A phenylalanine lies among glutamates and aspartates on the surface of bacterial FMN reductase (NADPH), at a site made of helices and an adjoining loop. A 68-residue minibinder was modelled against this site and mutated in successive designs, each built on the best one so far, called the baseline. Every structure and binding outcome here was computed, and none was measured.

Target sequence: MTTPLKVVAVVGSMSRPSKTRALVDLVIETMGDVEQVDARVIEIVDLVPGLAGALDRDHVDAATADALNAVENADIVIAASPVFRGSYTGMFKHFFDLVDQYALANTPVILAATGGSDRHALVLDQALRPLFAFFQAWTAPVGIYLSAGDFDGTTILNPEVFERIDMAVKDVLPVARLLADHTSVSA

Starting binder sequence: MSEEEKEEILELFEELMEELWEIAKELLEFIRENVSDSEERKELEDKVHEEYKKLMREIFKAKRKVRR

The binder's first helix met the target's D152 and its L157 to P159 stretch. The second helix crossed the target's phenylalanine, F162, and presented lysines and arginines to the target's E29, D33, E163 and D166. Below, mutated residues always belong to the binder.

The first design made R67->L at the end of the second helix, where the arginine formed salt bridges with the target's E163 and D166. The predicted change in binding was negligible, and the baseline stayed. Leucine found no steady contact, which suggested that these outlying bridges added little.

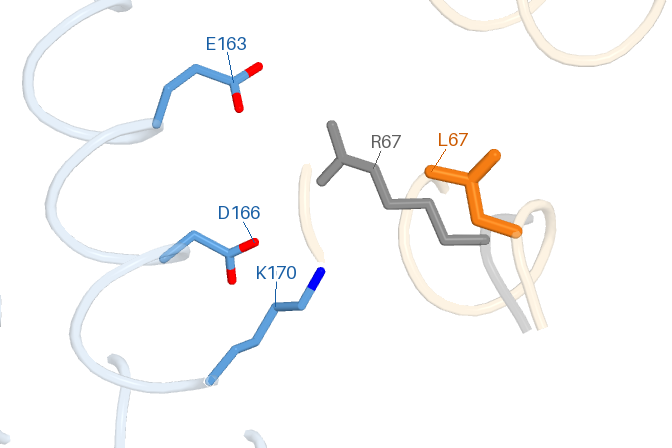
R67->L beside the target's E163, D166 and K170, with the old side chain gray, the new one orange and target residues blue. Dashes in these pictures mark polar contacts in a single prediction; only those that persist from model to model count as bonds in the text.

K53->H replaced a second-helix lysine that paired with the target's E29. Modelled binding moved upward, and this design became the baseline. The histidine only grazed the target's L26, and the binder's K61 stopped packing against the target's D33, so these contacts did not explain the gain. Models of later baselines showed H53 hydrogen-bonded to E29.

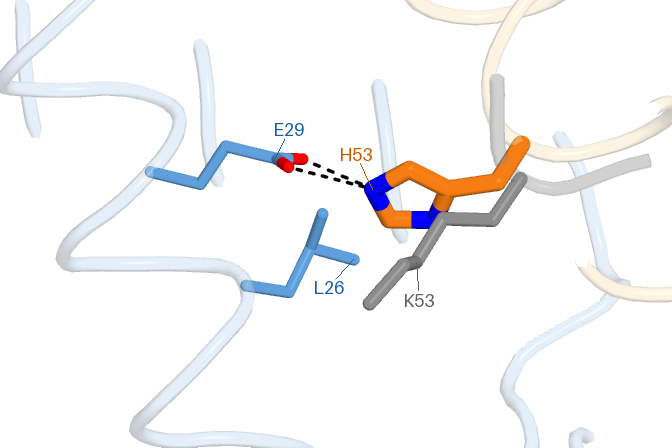
K53->H with the target's L26 and E29.

The next design combined R57->H and R67->Y. R57 had lain against the target's E29 and bridged to both E29 and D33, while R67 had bridged to E163 and D166 near the like-charged K170. The predicted interaction suffered, and both mutations were dropped. H57 kept the E29 packing and hydrogen-bonded to D33, while Y67 merely brushed K170. Since R67 had already proved replaceable, position 57 was the likelier cause, though it was not isolated.

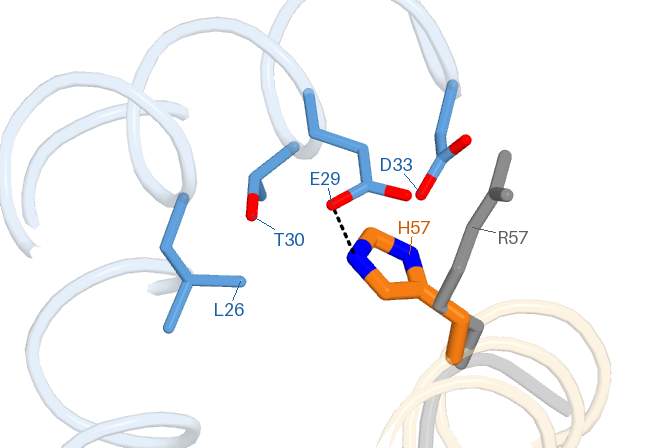
R57->H with the target's L26, E29, T30 and D33.

K63->M changed the second-helix lysine that formed a salt bridge with the target's E163. Predicted affinity went down, so the baseline was kept. Methionine hardly reached E163. It is about as long as lysine but uncharged, and in this background the glutamate probably missed a positive partner.

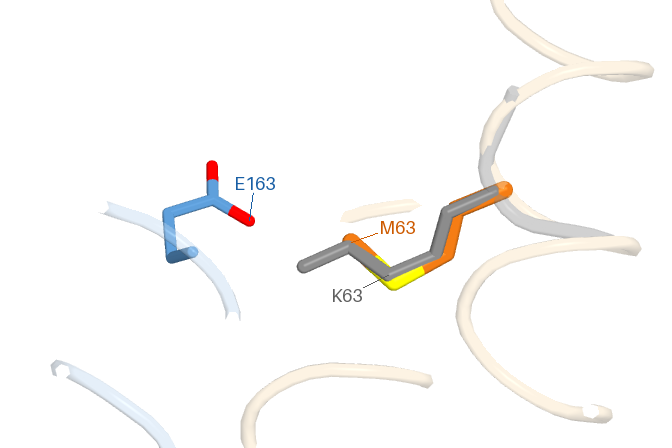
K63->M with the target's E163.

E14->R, at a first-helix position with no steady target contact, came with R57->M, at the arginine bridging the target's E29 and D33. Together they strengthened computed binding and were carried forward. R14 still had no steady contact, but M57 packed against the target's L26, E29 and F162. A flexible nonpolar side chain plausibly suited this partly hydrophobic patch, although R14 could also have helped by making the binder less negative opposite an acidic surface.

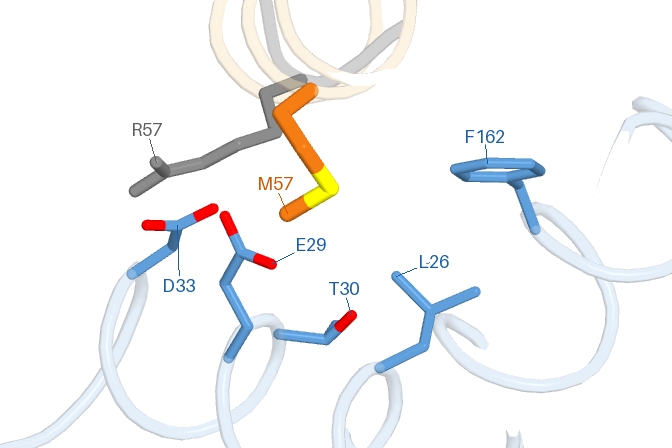
R57->M with the target's L26, E29, T30, D33 and F162.

Another design paired L28->I with K61->L. The first-helix L28 had rested on the target's D152, and the second-helix K61 had both packed against D33 and formed a salt bridge with it. The predicted change was a large decrease, and the baseline stood. Both new residues kept their packing, but the D33 bridge was gone and the binder's R64 lost contact with the target's V34. Having already lost R57 as a partner, D33 may have needed the lysine. The branched isoleucine could also have fitted its helix less well.

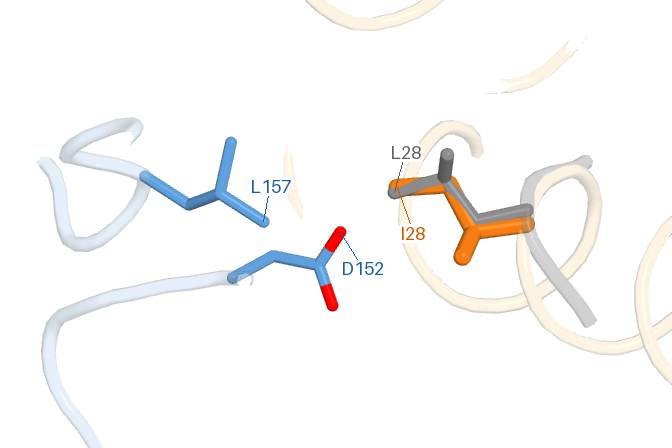
L28->I with the target's D152 and L157.

S36->E altered a serine in the binder's loop that had no steady contact with the target. Modelled binding moved neither up nor down, and the mutation was not kept. The glutamate made no contact either, and was presumably too far away for its charge to matter.

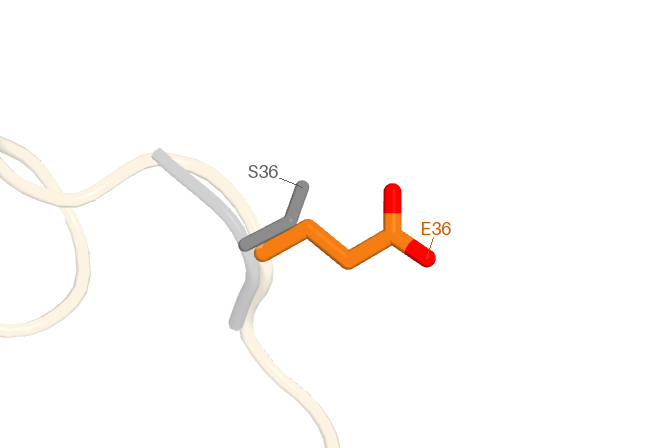
S36->E, with no target residue near enough to be drawn.

K63->M was then tried on the baseline containing R14 and M57, again replacing the lysine paired with the target's E163. The predicted interaction was essentially unaffected, and K63 was retained. M63 had no steady contact, but the binder's R14 now formed a salt bridge with E163. That substitute partner may explain why a mutation that had been costly earlier was tolerated here.

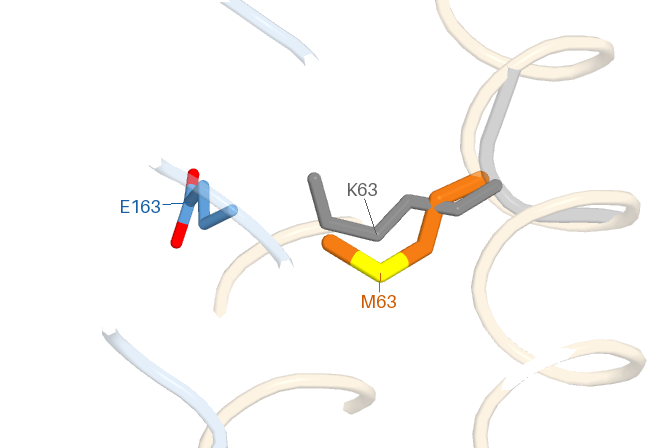
K63->M on the newer baseline, with the target's E163.

E18->Q and L27->I were both in the first helix. E18 had sat close to the like-charged E160 of the target, and L27 had no steady target contact. Predicted affinity stayed about the same, as did the baseline. Q18 lightly touched P159 and E160, I27 remained off the interface, and the binder's R67 lost its bridge to E163. Any repulsion between the two glutamates was apparently minor, or its relief was offset.

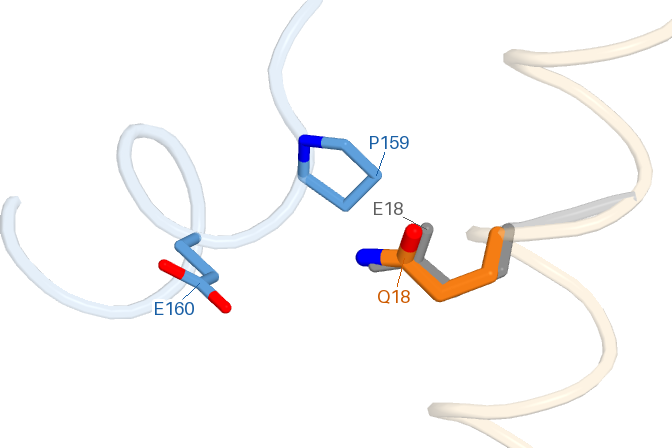
E18->Q with the target's P159 and E160.

The next design made E18->D and W21->A, changing the glutamate near the target's E160 and the tryptophan that covered L157, N158 and P159. The pair weakened computed binding and was discarded. D18 only skimmed P159, and A21 packed on P159 alone. The binder's M17 and Y52 picked up contacts elsewhere, but evidently not enough. Alanine was probably too small to cover L157, though the aspartate may have shared the blame.

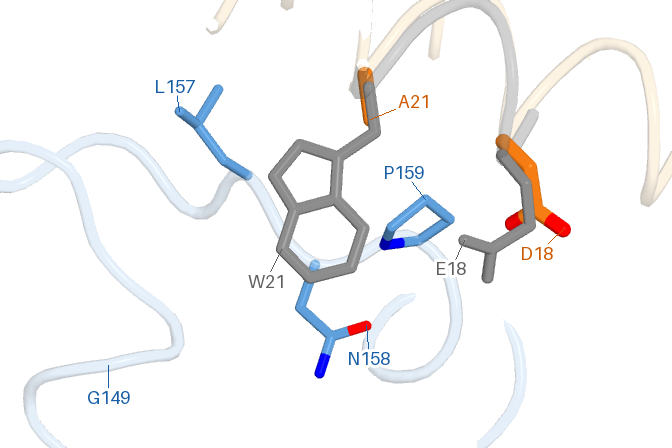
W21->A and E18->D with the target's G149, L157, N158 and P159.

H53->N replaced the histidine that, in this baseline, packed against and hydrogen-bonded to the target's E29. The predicted change was a steep drop, so H53 stayed. Asparagine made only glancing contact with L26, E29 and F162. It can donate hydrogen bonds too, but it seemingly lacked the reach and flat ring surface that let histidine settle against E29.

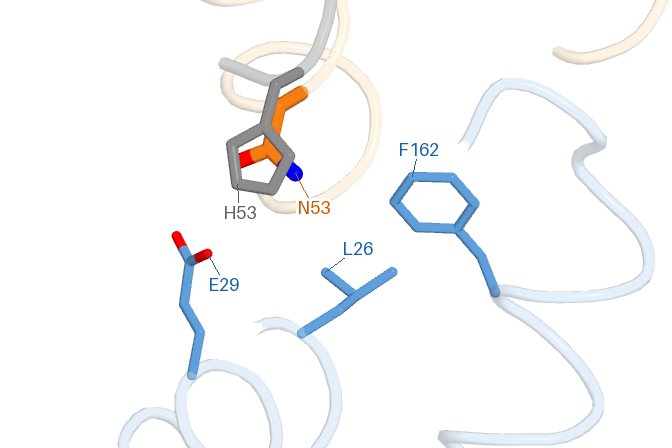
H53->N with the target's L26, E29 and F162.

W21->M and F60->M exchanged two aromatic residues, one per helix. W21 had covered the target's L157 to P159, and F60 had lain on F162, E163 and D166. Modelled binding moved upward, giving a new baseline. M21 held L157 and P159, M60 kept all of the phenylalanine's partners, and the binder's K25 gained packing on L157, while H49 and M56 lost a little packing. Flexible methionines may have followed the surface better than rigid rings, but neither mutation could be credited alone.

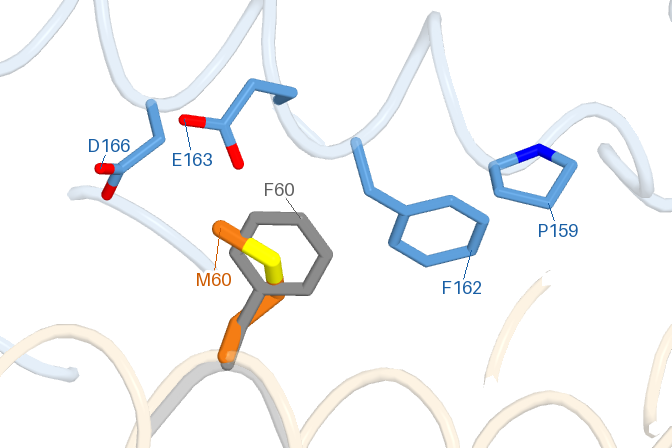
F60->M with the target's P159, F162, E163 and D166.

M57->K and K61->R were made together in the second helix. M57 had packed against the target's L26, E29 and F162, and K61 had both packed on and bridged to D33. The predicted interaction suffered, and neither was kept. K57 formed salt bridges with E29 and D33, and R61 bridged to D33, but the packing at both positions vanished. This fitted the idea that nonpolar contact was worth more than charge at position 57.

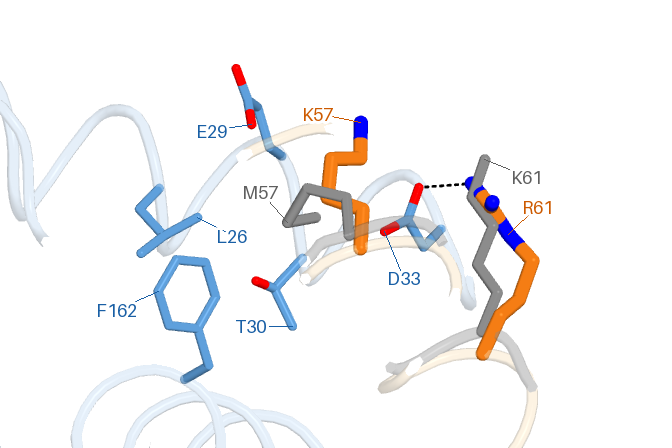
M57->K and K61->R with the target's L26, E29, T30, D33 and F162.

R32->E reversed the first-helix charge paired with the target's D152, and M56->F enlarged a second-helix residue resting on F162. Predicted affinity went down sharply, leaving the baseline in place. E32 had no steady contact. F56 reached L157, P159 and F162, but the binder's M57 came away from the target's L26. An acid facing D152 was a likely penalty, and the bulky ring may also have displaced its neighbor.

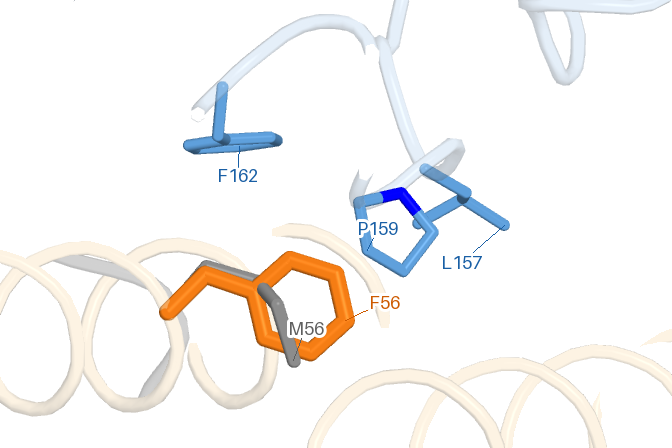
M56->F with the target's L157, P159 and F162.

The next design joined H53->Y with R64->K. H53 had been bonded to the target's E29, and R64 had bridged D33 and D166 while touching V34. The pair greatly weakened computed binding and was dropped. Y53 left E29 for T155, I156 and F162, hydrogen-bonding to the I156 backbone, and M57 shifted from L26 to T30. K64 kept only the D166 bridge. Tyrosine may have been too large for the histidine's place, and lysine lacks the broad guanidinium group that can span two acids.

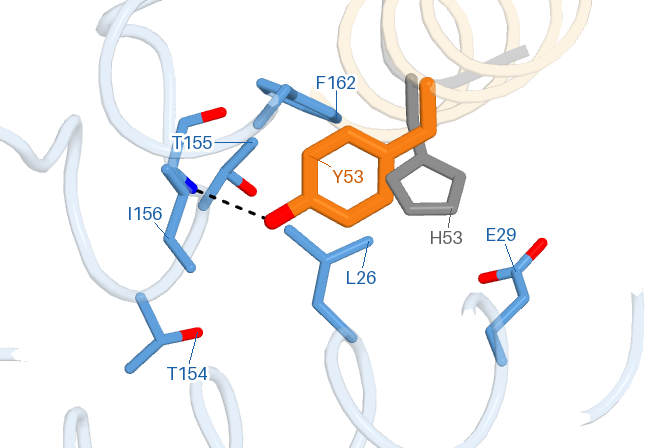
H53->Y with the target's L26, E29, T154, T155, I156 and F162.

R67->Q returned to the arginine that bridged the target's E163 and D166 close to K170. There was no clear predicted change, and the baseline remained. Q67 hydrogen-bonded to K170, while the binder's R14 and M17 engaged E163. As with leucine, the end of the helix appeared to manage without this charge.

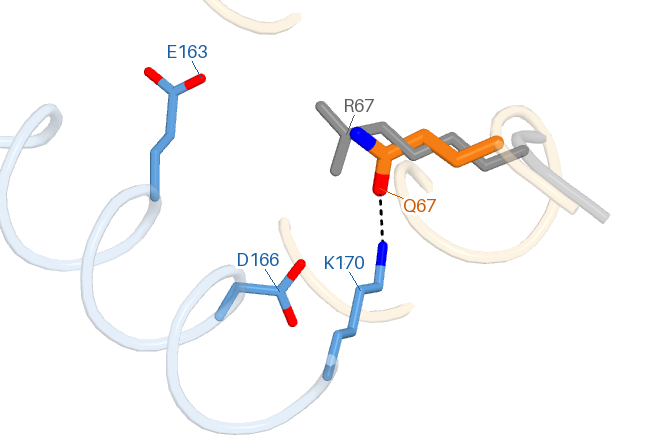
R67->Q with the target's E163, D166 and K170.

R32->M and K63->N neutralized the partners of the target's D152 and E163, respectively. Modelled binding moved downward, and both were discarded. Neither new residue made steady contact, and the binder's R67 lost both its bridges, although R14 stepped in at E163. Because K63 had been dispensable once R14 was present, suspicion fell mainly on the loss of R32, which was never mutated alone.

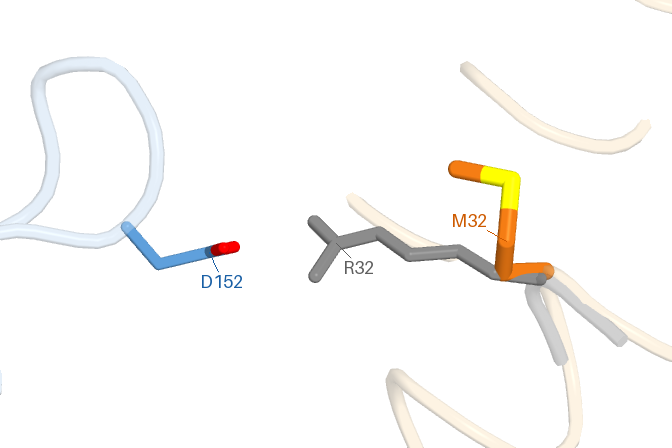
R32->M with the target's D152.

Y52->H changed the second-helix tyrosine that packed on the target's L157 and hydrogen-bonded to its backbone. The predicted interaction was about the same, and Y52 was retained. Histidine reproduced both contacts, suggesting that either polar ring could serve.

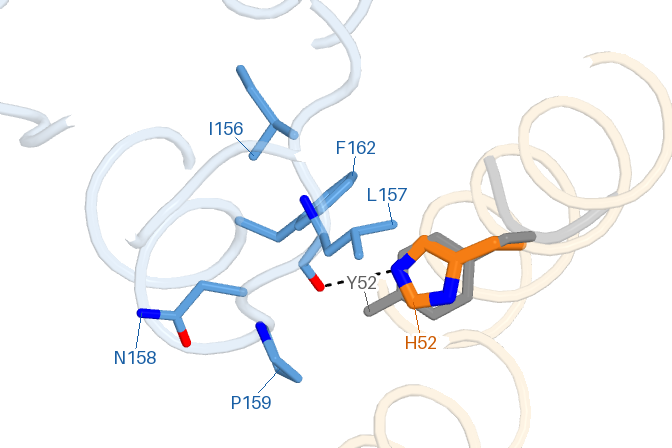
Y52->H with the target's I156, L157, N158, P159 and F162.

The best design overall carried E14->R, W21->M, K53->H, R57->M and F60->M. It was predicted to bind far better than the starting binder, with a confidently modelled interface.

Final binder sequence: MSEEEKEEILELFRELMEELMEIAKELLEFIRENVSDSEERKELEDKVHEEYHKLMMEIMKAKRKVRR

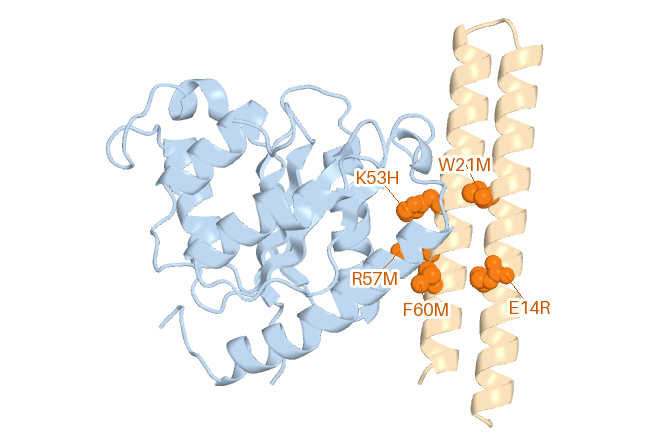
The final complex, with the target pale blue, the binder pale orange and the side chains that differ from the start as orange spheres.

The predictions favored a flexible nonpolar center, with methionines at binder positions 21, 56, 57 and 60 covering the target's L26, L157, P159 and F162. Beside it they favored histidine at 53 against E29, and tyrosine or histidine at 52 against the L157 backbone. Around the rim they favored R32 for D152, K61 for D33 and R64 spanning D33 and D166, though that evidence came from paired mutations. E163 seemed to want a positive partner from position 63 or 14, while 36 and 67 were tolerant.

The predictions argued most directly against asparagine at 53. In paired mutations they also disfavored alanine at 21, bulky rings at 53 or 56, lysine or histidine at 57, and removing or reversing the rim charges facing D152 and D33.